# A nanobody interface with a DUF4375 domain-containing protein

Target, a DUF4375 domain-containing protein: MPEFSDAIETTESVDNSQSSGSFEQILPAHSAAIYREFQAGRVIVRDVWDNNRSELRANSLYNLLYNHLSHFRTLYEHLGSELVFNETGAFFFLKESSDDENEEHDENAFRVQVILLLIGRYFARSGRDLEYLGRPDAGLNEQDLSALASDEEYQEILRAARFEKGLPEALDYLDKRHLLFRAGAGRCFLSSAGLYFLQELVREFEQG

Starting nanobody (VHH): EVQLVESGGGLVQAGGSLRLSCVASGITSGILLMAWYRQPPGNERDWVATIVPYGTRYADSVKGRFTVSRDNAKNTLYLQMNSLEPEDTATYYCWDDYYDIWGQGTLVTVSS

Modelled complex:
């Protein structure tokens, strides 16, 4: 005990900082937190909305993935998944490779597309630039959400996507995946990932 | 001006097949979410199927018998209808979400 205490004081943090490699630099709890986010079906975006502070805040899990990308890609590769990094949209997601998991992801992809296209169409028809859907000081206000919820064709399409309770359930679906954030005063806005997916759907279709 | 024109309807025996087409013309921003609806004689319009860039969904009454597909080069949406039943008799419409427009419909009659 005394000899150990003396060694620590003499060699303080310098010797402790000799550890190397991503595996030793990453706390198991943080690696597990990343895994739990992906298991919940969430993307890991660079900026996450903090309702208590009414601001976007840096996501430490994104920074951990970014700073140790090679390590996490290898980890998930050995688990049978592909860790995908989208630099433009500033997010990570996990792509599964099994046929059963691909079918589940196909269903989830359908549901996300329906909601994003409904929101994008509404916004564009109101004369607003789609870019503002991703701004925390803009997005969709209560009047926008009420108008969307009352559209009869969209109610039918949302039911077809298994959103039996309509738009509120659909927005929760995006929120739980970090594709959309609920802001104060009944507003919501798309995350950088949600906005990226919407913009890519529009761009890809227009180009054919 | 964007227009949707359905075609391919007609008279068919029960158990038969038909392929409907919906040609979209005048597109400037693309077709991202489209749907097929049908209106049986004397009844309300019913949802049949929806297509988005990566996926389709079907009403339970047609699942496994109907298939939606799209040819982006031709701006055409298809509805392949197999194992047709007399209950499938209806005027079939395509609908485009972005432009909020309907085609004029094409009549399908399935005889016993």
């Amino acid at each position: 005990m005394p000899e150990f205490s003396d060694a620590i004081e003499t060699t303080e943090s310098v010797d402790n900082s000799q550890s190397s490699g991503s595996f030793e630099q990453i706390l198991p709890a943080h690696s597990a937190a990343i895994y739990r986010e992906f298991q919940a079906g969430r993307v890991i975006v660079r900026d996450v909305w903090d309702n208590n502070r009414s601001e976007l805040r840096a996501n430490s899990l994104y920074n951990l993935l970014y700073n140790h990308l090679s390590h996490f890609r290898t980890l998930y590769e050995h688990l049978g998944s592909e860790l995908v990094f989208n630099e433009t949209g500033a997010f990570f997601f996990l792509k599964e490779s099994s046929d059963d998991e691909n079918e589940e992801h196909d269903e989830n992809a359908f549901r996300v597309q329906v909601i994003l296209l409904l929101i994008g169409r509404y916004f564009a028809r109101s004369g607003r630039d789609l870019e503002y859907l991703g701004r925390p000081d803009a997005g969709l206000n209560e009047q926008d959400l009420s108008a969307l919820a009352s559209d009869e064709e969209y109610q039918e399409i949302l039911r077809a996507a298994r959103f039996e309770k309509g738009l509120p359930e659909a927005l929760d679906y995006l929120d739980k995946r970090h594709l959309l954030f609920r802001a104060g005063a009944g507003r919501c806005f798309l995350s950088s990932a949600g906005l990226y997916f919407l913009q890519e759907l529009v761009r890809e279709f227009e180009q054919g | 001006e964007v227009q949707l024109v359905e075609s391919g309807g007609g008279l068919v025996q029960a158990g038969g097949s038909l392929r409907l087409s919906c040609v979209a013309s005048g597109i400037t921003s693309g077709i991202l979410l489209m749907a097929w609806y049908r209106q049986p004689p004397g009844n309300e319009r019913d949802w049949v199927a929806t297509i988005v860039p990566y996926g389709t969904r079907y009403a339970d009454s047609v699942k496994g018998r109907f298939t939606v597909s799209r040819d982006n080069a031709k701006n055409t949406l298809y509805l392949q209808m197999n194992s047709l039943e007399p209950e499938d008799t209806a005027t079939y419409y395509c609908w485009d979400d972005y432009y909020d427009i309907w085609g004029q419909g094409t009549l399908v009659t399935v005889s016993s």

The site was mostly helical. It combined hydrophobic target residues, including Phe110, Leu117, Ile157, Leu201 and Phe205, with charged ones such as Glu107, Arg121, Arg125 and Glu153. The binder met it with all three CDR loops and part of its framework. Numbering runs sequentially along each chain and follows no antibody scheme.

All structures were generated by computer, and all outcomes were predicted from them rather than measured. Each round altered the best design so far, called the incumbent.

## CDR1, CDR2 and the helical face

Round 1 combined Ala35→Leu with Arg57→Leu in the binder. Ala35 had only grazed target Ile157, while Arg57 had rested against target Glu107 and Phe110. The pair ranked worse and was dropped. The variant could not be placed reliably on the target, and neither change could be blamed alone.

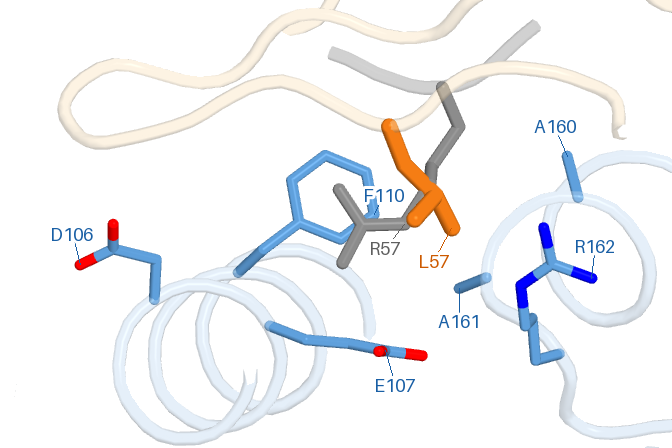
Arg57→Leu near target Glu107, Phe110 and Arg162, with the old side chain gray, the new one orange and target residues blue. Each close-up shows one of several predicted models, with close polar atoms joined by dashes; the description keeps to bonds found in a majority of the models.

Round 2 tried Tyr54→Met in CDR2. The tyrosine had lain against target Gln113 and Leu201, hydrogen-bonding to target Glu204 and, through its backbone, to Gln113. Predicted affinity fell, so the tyrosine stayed. The new binding geometry was uncertain, but losing both the ring and its hydroxyl was a plausible cause.

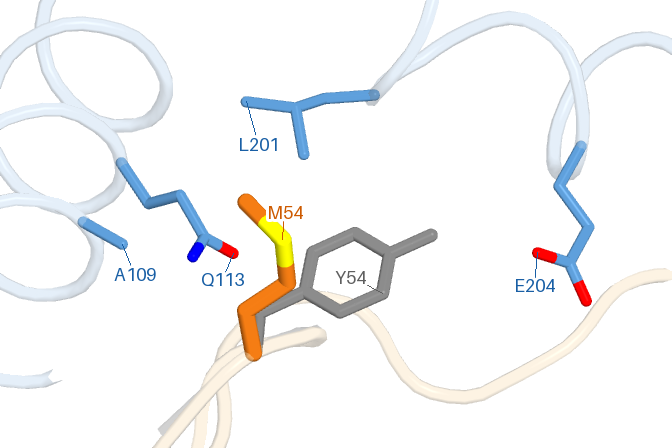
Tyr54→Met beside target Gln113, Leu201 and Glu204.

Round 3 made Ile31→Phe in CDR1, where the isoleucine had just brushed target Phe205. This design ranked better and became the incumbent. The phenylalanine made the same marginal contact, so the contacts did not explain the gain.

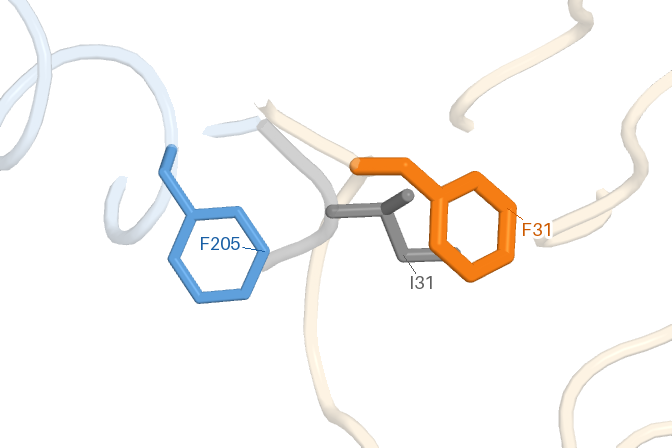
Ile31→Phe near target Phe205.

## The loops and the target's charged residues

Round 4 introduced Asp100→Ser in CDR3. In the incumbent, the aspartate had formed a salt bridge with target Arg125 but also sat near the negative charge of target Glu153. The change was predicted to stabilize the complex and was kept. Ser100 touched both residues only lightly, while binder Leu33 gained contact with target Val114 and binder Trp102 formed a hydrogen bond to Glu153. Relieving the repulsion between two carboxylates may have been worth more than the salt bridge.

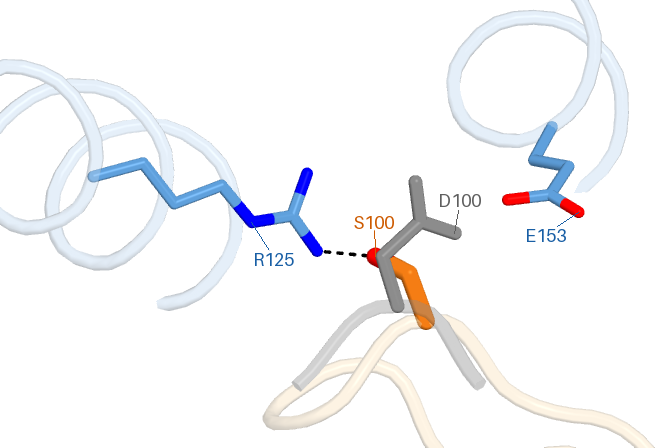
Asp100→Ser with target Arg125 and Glu153.

Round 5 tested Arg57→Tyr. The binder's arginine now formed a salt bridge with target Glu107 and a hydrogen bond to the backbone of target Ala160. It also leaned on target Phe110 and Arg162, despite sharing the latter's charge. Predicted affinity fell sharply, and the incumbent stood. No dependable arrangement emerged, though a rigid, neutral ring was probably a poor substitute for a long, flexible cation.

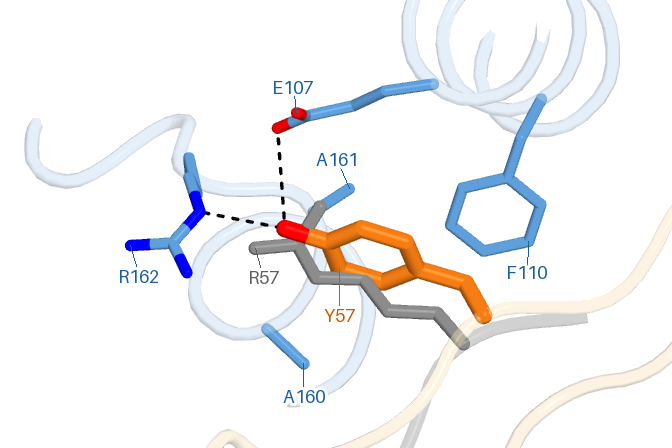
Arg57→Tyr among target Glu107, Phe110, Ala160 and Arg162.

Round 6 paired Leu32→Phe in CDR1 with Tyr98→Arg in CDR3. The leucine had contacted target Leu117, Val202 and Phe205, and the tyrosine had lain against target Arg121. Together the changes were predicted to be helpful, and both were carried forward. Phe32 kept only the Phe205 contact, and Arg98 scarcely reached Arg121.

Meanwhile, binder Phe31 settled against target Leu117, Gly120 and Arg121. Binder Leu33 lost a contact with target Leu118, and binder Trp102 lost its hydrogen bond to target Glu153. Better seating of Phe31 may have outweighed these losses, although the effects of the two changes could not be separated.

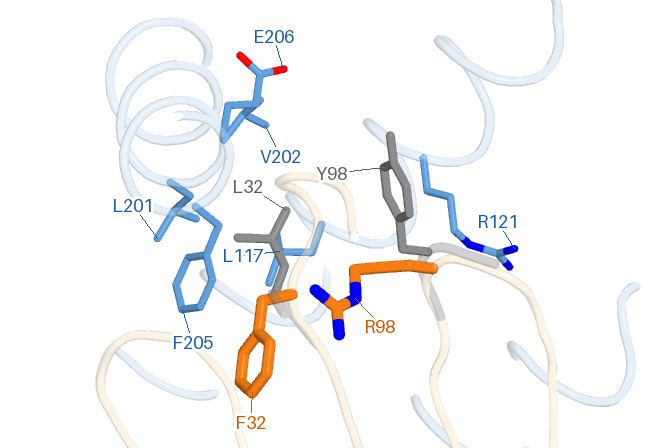
Leu32→Phe and Tyr98→Arg with target Leu117, Arg121, Val202 and Phe205.

Round 7 made Arg57→Thr, replacing the arginine that still engaged target Glu107, Phe110, Ala160 and Arg162. The change was predicted to be harmful and was discarded. Threonine retained only the contact with Phe110, which suggested that touching this ring was insufficient without the arginine's reach and polar interactions.

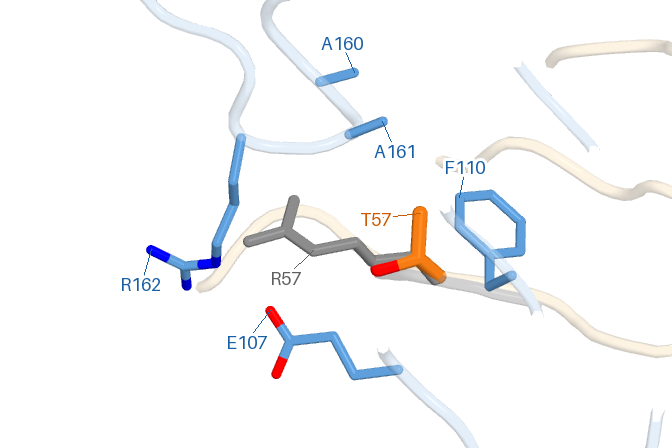
Arg57→Thr near target Glu107, Phe110, Ala160 and Arg162.

## The surface around target Phe110

Round 8 tried Val52→Tyr in CDR2, where the valine had nestled among target Phe110, Gln113 and Leu117. The variant ranked far worse and was set aside. Its position on the target was unresolved, but a space that suited valine was probably too tight for tyrosine.

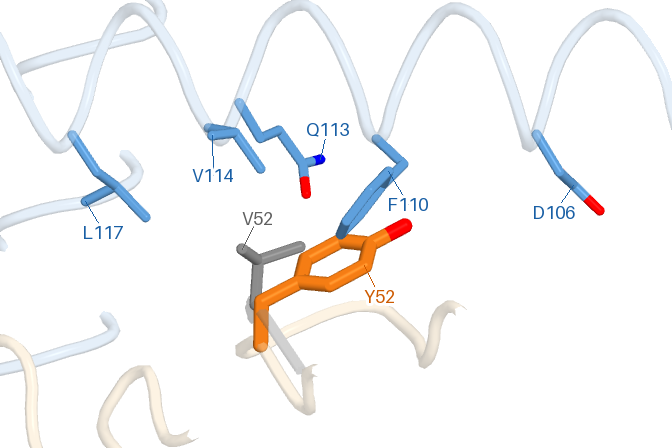
Val52→Tyr among target Phe110, Gln113, Val114 and Leu117.

Round 9 applied Arg57→Tyr to the newer incumbent, in which the arginine had the same target partners, Glu107, Phe110, Ala160 and Arg162. The change was predicted to destabilize the complex greatly, and arginine remained. Again there was no trustworthy placement, so the intervening changes had apparently not reduced the dependence on this side chain.

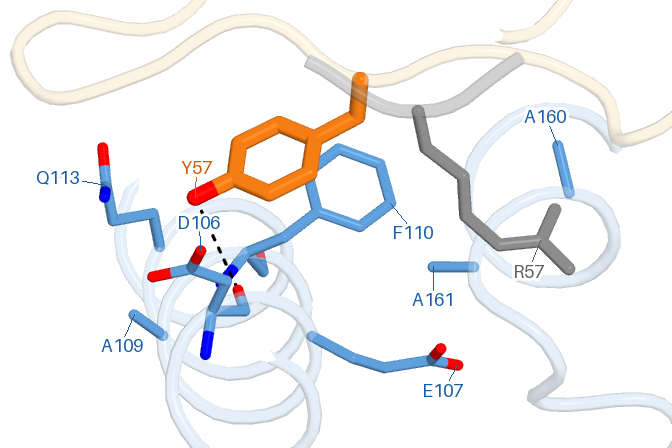
Arg57→Tyr beside target Glu107, Phe110, Gln113 and Ala160.

Round 10 combined Ser29→Asp in CDR1 with Thr56→Val in CDR2. The old residues had only skimmed target Phe205 and Phe110, respectively. The pair was predicted to be harmless but offered no clear gain, so the incumbent stayed. Asp29 found no consistent partner, and Val56 remained at the fringe of Phe110. Both positions probably lay too far out to matter much.

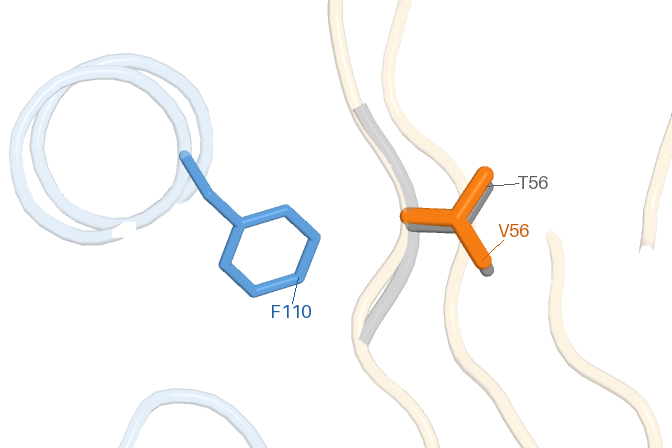
Thr56→Val near target Phe110.

Round 11 made Thr50→Ser at a binder position that rested on target Phe110. Predicted affinity fell, and threonine was retained. Serine still contacted Phe110, binder Leu33 gained target Leu118, and binder Tyr54 gained target Phe4 and Ala7. These contacts did not explain the decline, though losing a methyl group may have loosened the local fit.

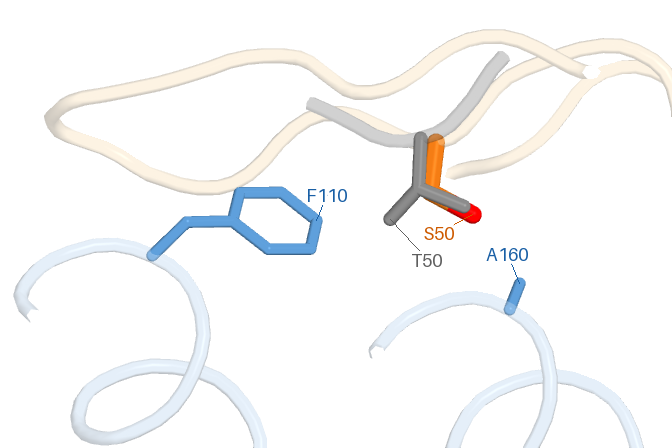
Thr50→Ser with target Phe110 and Ala160.

## The surface around target Leu117 and Leu201

Round 12 returned to Tyr54→Met. Here the tyrosine had lain against target Gln113 and Leu201, with a hydrogen bond from its backbone to Gln113. The design ranked far worse and was rejected. Methionine kept the backbone bond but neither packing contact. Elsewhere, binder Asp97 lost target Ile157, binder Leu33 gained target Leu118, and binder Trp95 and Trp102 formed hydrogen bonds to target Glu153. Those additions apparently could not replace the broad, flat surface of the ring.

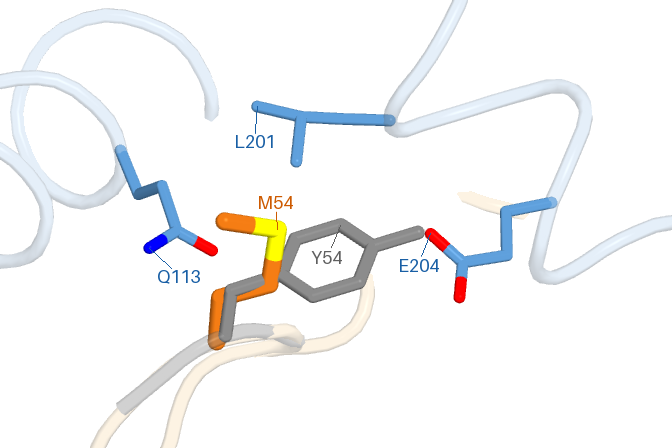
Tyr54→Met near target Gln113, Leu201 and Glu204.

Round 13 tested Phe31→Val. By then the binder's phenylalanine occupied a patch formed by target Leu117, Gly120, Arg121, Ala124, Leu130 and Val202. Predicted affinity dropped steeply, so Phe31 stayed. Valine merely grazed target Phe205, and binder Asp97 again lost target Ile157. Like the original isoleucine, valine probably lacked the reach and area to cover this patch, where the target's small glycine and alanine left room for a ring.

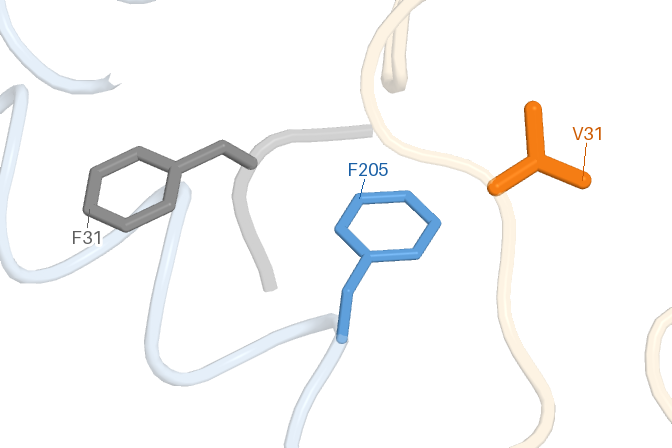
Phe31→Val near target Phe205, with the old binder superimposed on the new pose.

Round 14 joined Gly30→Asn in CDR1 with Pro53→Leu in CDR2. The glycine had lightly touched target Leu201, Val202, Phe205 and Glu206, while the proline had sat against Leu201 and Phe205. The combination was predicted to be very harmful and was not kept. It yielded no reliable bound structure. Glycine permits unusual backbone angles and proline restricts the backbone, so either replacement could have distorted a loop.

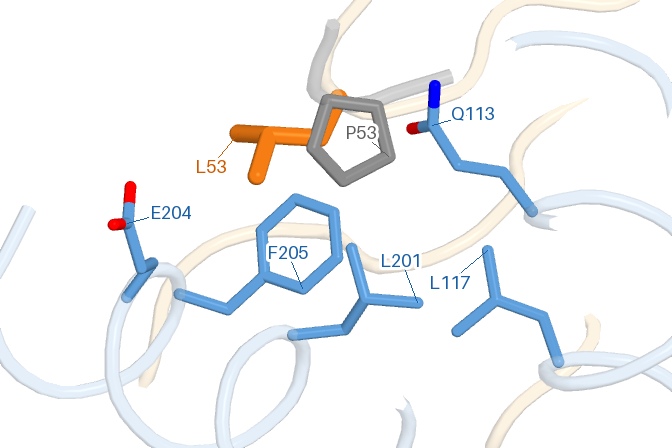
Pro53→Leu among target Leu117, Leu201, Glu204 and Phe205.

Round 15 introduced Asp97→Phe in CDR3. The aspartate had contacted target Arg121 and Ile157, making both a salt bridge and a backbone hydrogen bond to Arg121. Predicted affinity rose, giving a new incumbent. Phe97 preserved the backbone bond and pressed against target Leu117, Leu118, Arg121, Tyr154 and Ile157, while binder Leu33 lost target Val114 and Ile157. Covering this largely nonpolar surface probably more than repaid the lost salt bridge.

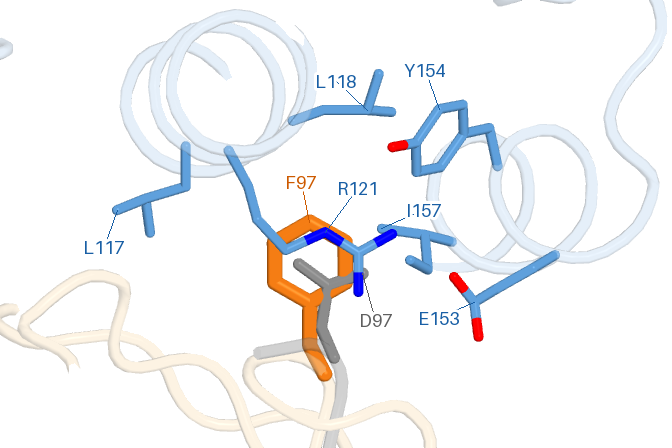
Asp97→Phe with target Leu117, Leu118, Arg121, Tyr154 and Ile157.

## The rim of the interface

Round 16 tried Gly55→Arg in CDR2, where the glycine had made only glancing contact with target Phe110. The change was predicted to destabilize the complex severely and was dropped. Yet the arginine lay against target Asp106, Ala109 and Phe110 and formed a salt bridge with Asp106. The contacts did not account for the result; the loop may have needed glycine's backbone freedom.

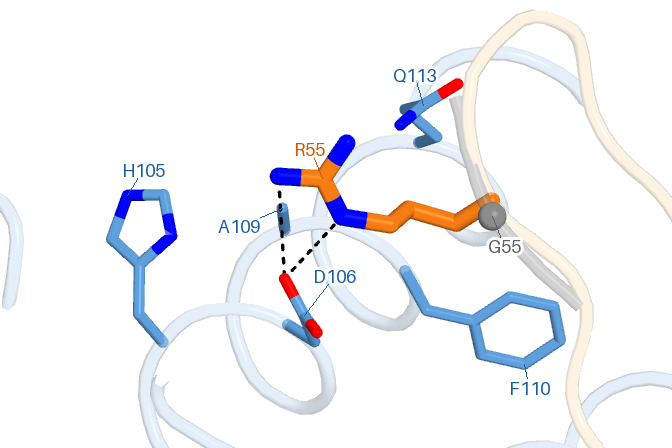
Gly55→Arg beside target Asp106, Ala109 and Phe110.

Round 17 made Ser29→Asn in CDR1, replacing a serine that just reached target Phe205. Predicted affinity was essentially unchanged, and the incumbent held. Asparagine made the same faint contact, and binder Thr28 gained a backbone-to-backbone hydrogen bond with target Gln207. As with aspartate, the side chain at position 29 seemed to contribute little.

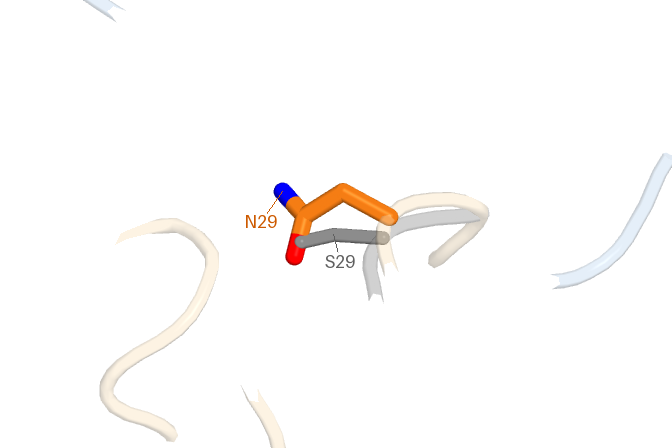
Ser29→Asn, with no target residue near enough to be drawn.

## The whole interface

The best design was the incumbent from round 15, which ranked far better than the start and had a confidently modelled interface. It carried Ile31→Phe, Leu32→Phe, Asp97→Phe, Tyr98→Arg and Asp100→Ser.

Final nanobody: EVQLVESGGGLVQAGGSLRLSCVASGITSGFFLMAWYRQPPGNERDWVATIVPYGTRYADSVKGRFTVSRDNAKNTLYLQMNSLEPEDTATYYCWDFRYSIWGQGTLVTVSS

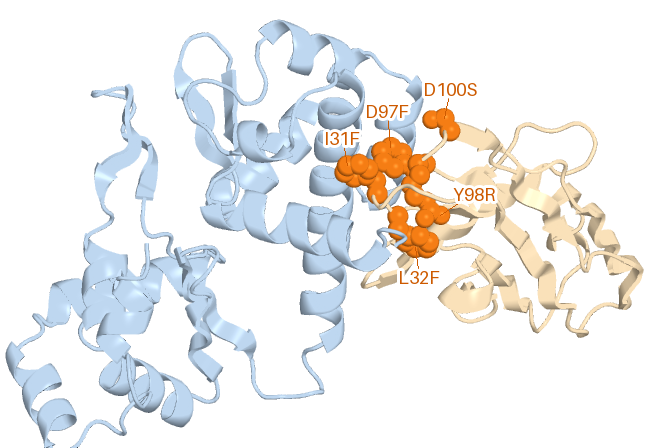
The final complex, with the target pale blue, the binder pale orange and side chains that differ from the start shown as orange spheres.

The predictions favored aromatic rings on the target's nonpolar surfaces: binder Phe31 on the patch around target Leu117 and Gly120, binder Phe97 among target Leu118, Tyr154 and Ile157, and binder Tyr54 against target Gln113 and Leu201. They also favored arginine at binder position 57, reaching target Glu107 and the Ala160 backbone, and a small, neutral serine at binder position 100, which in the final model hydrogen-bonded to target Arg121 and Glu153. Beside target Phe110, the binder's compact, branched Thr50 and Val52 were preferred. Binder Phe32 and Arg98 were supported only as a pair.

On the binder, the predictions argued against removing the rings at 31 or 54, replacing Arg57, trimming Thr50, putting a bulky residue at 52 or 55, or leaving a negative charge at 100. They also disfavored replacing Gly30 and Pro53 together. A salt bridge alone was a poor guide to predicted affinity, and seemed worth having only where the side chain also suited the neighboring charges, the nonpolar surface and the shape of its loop.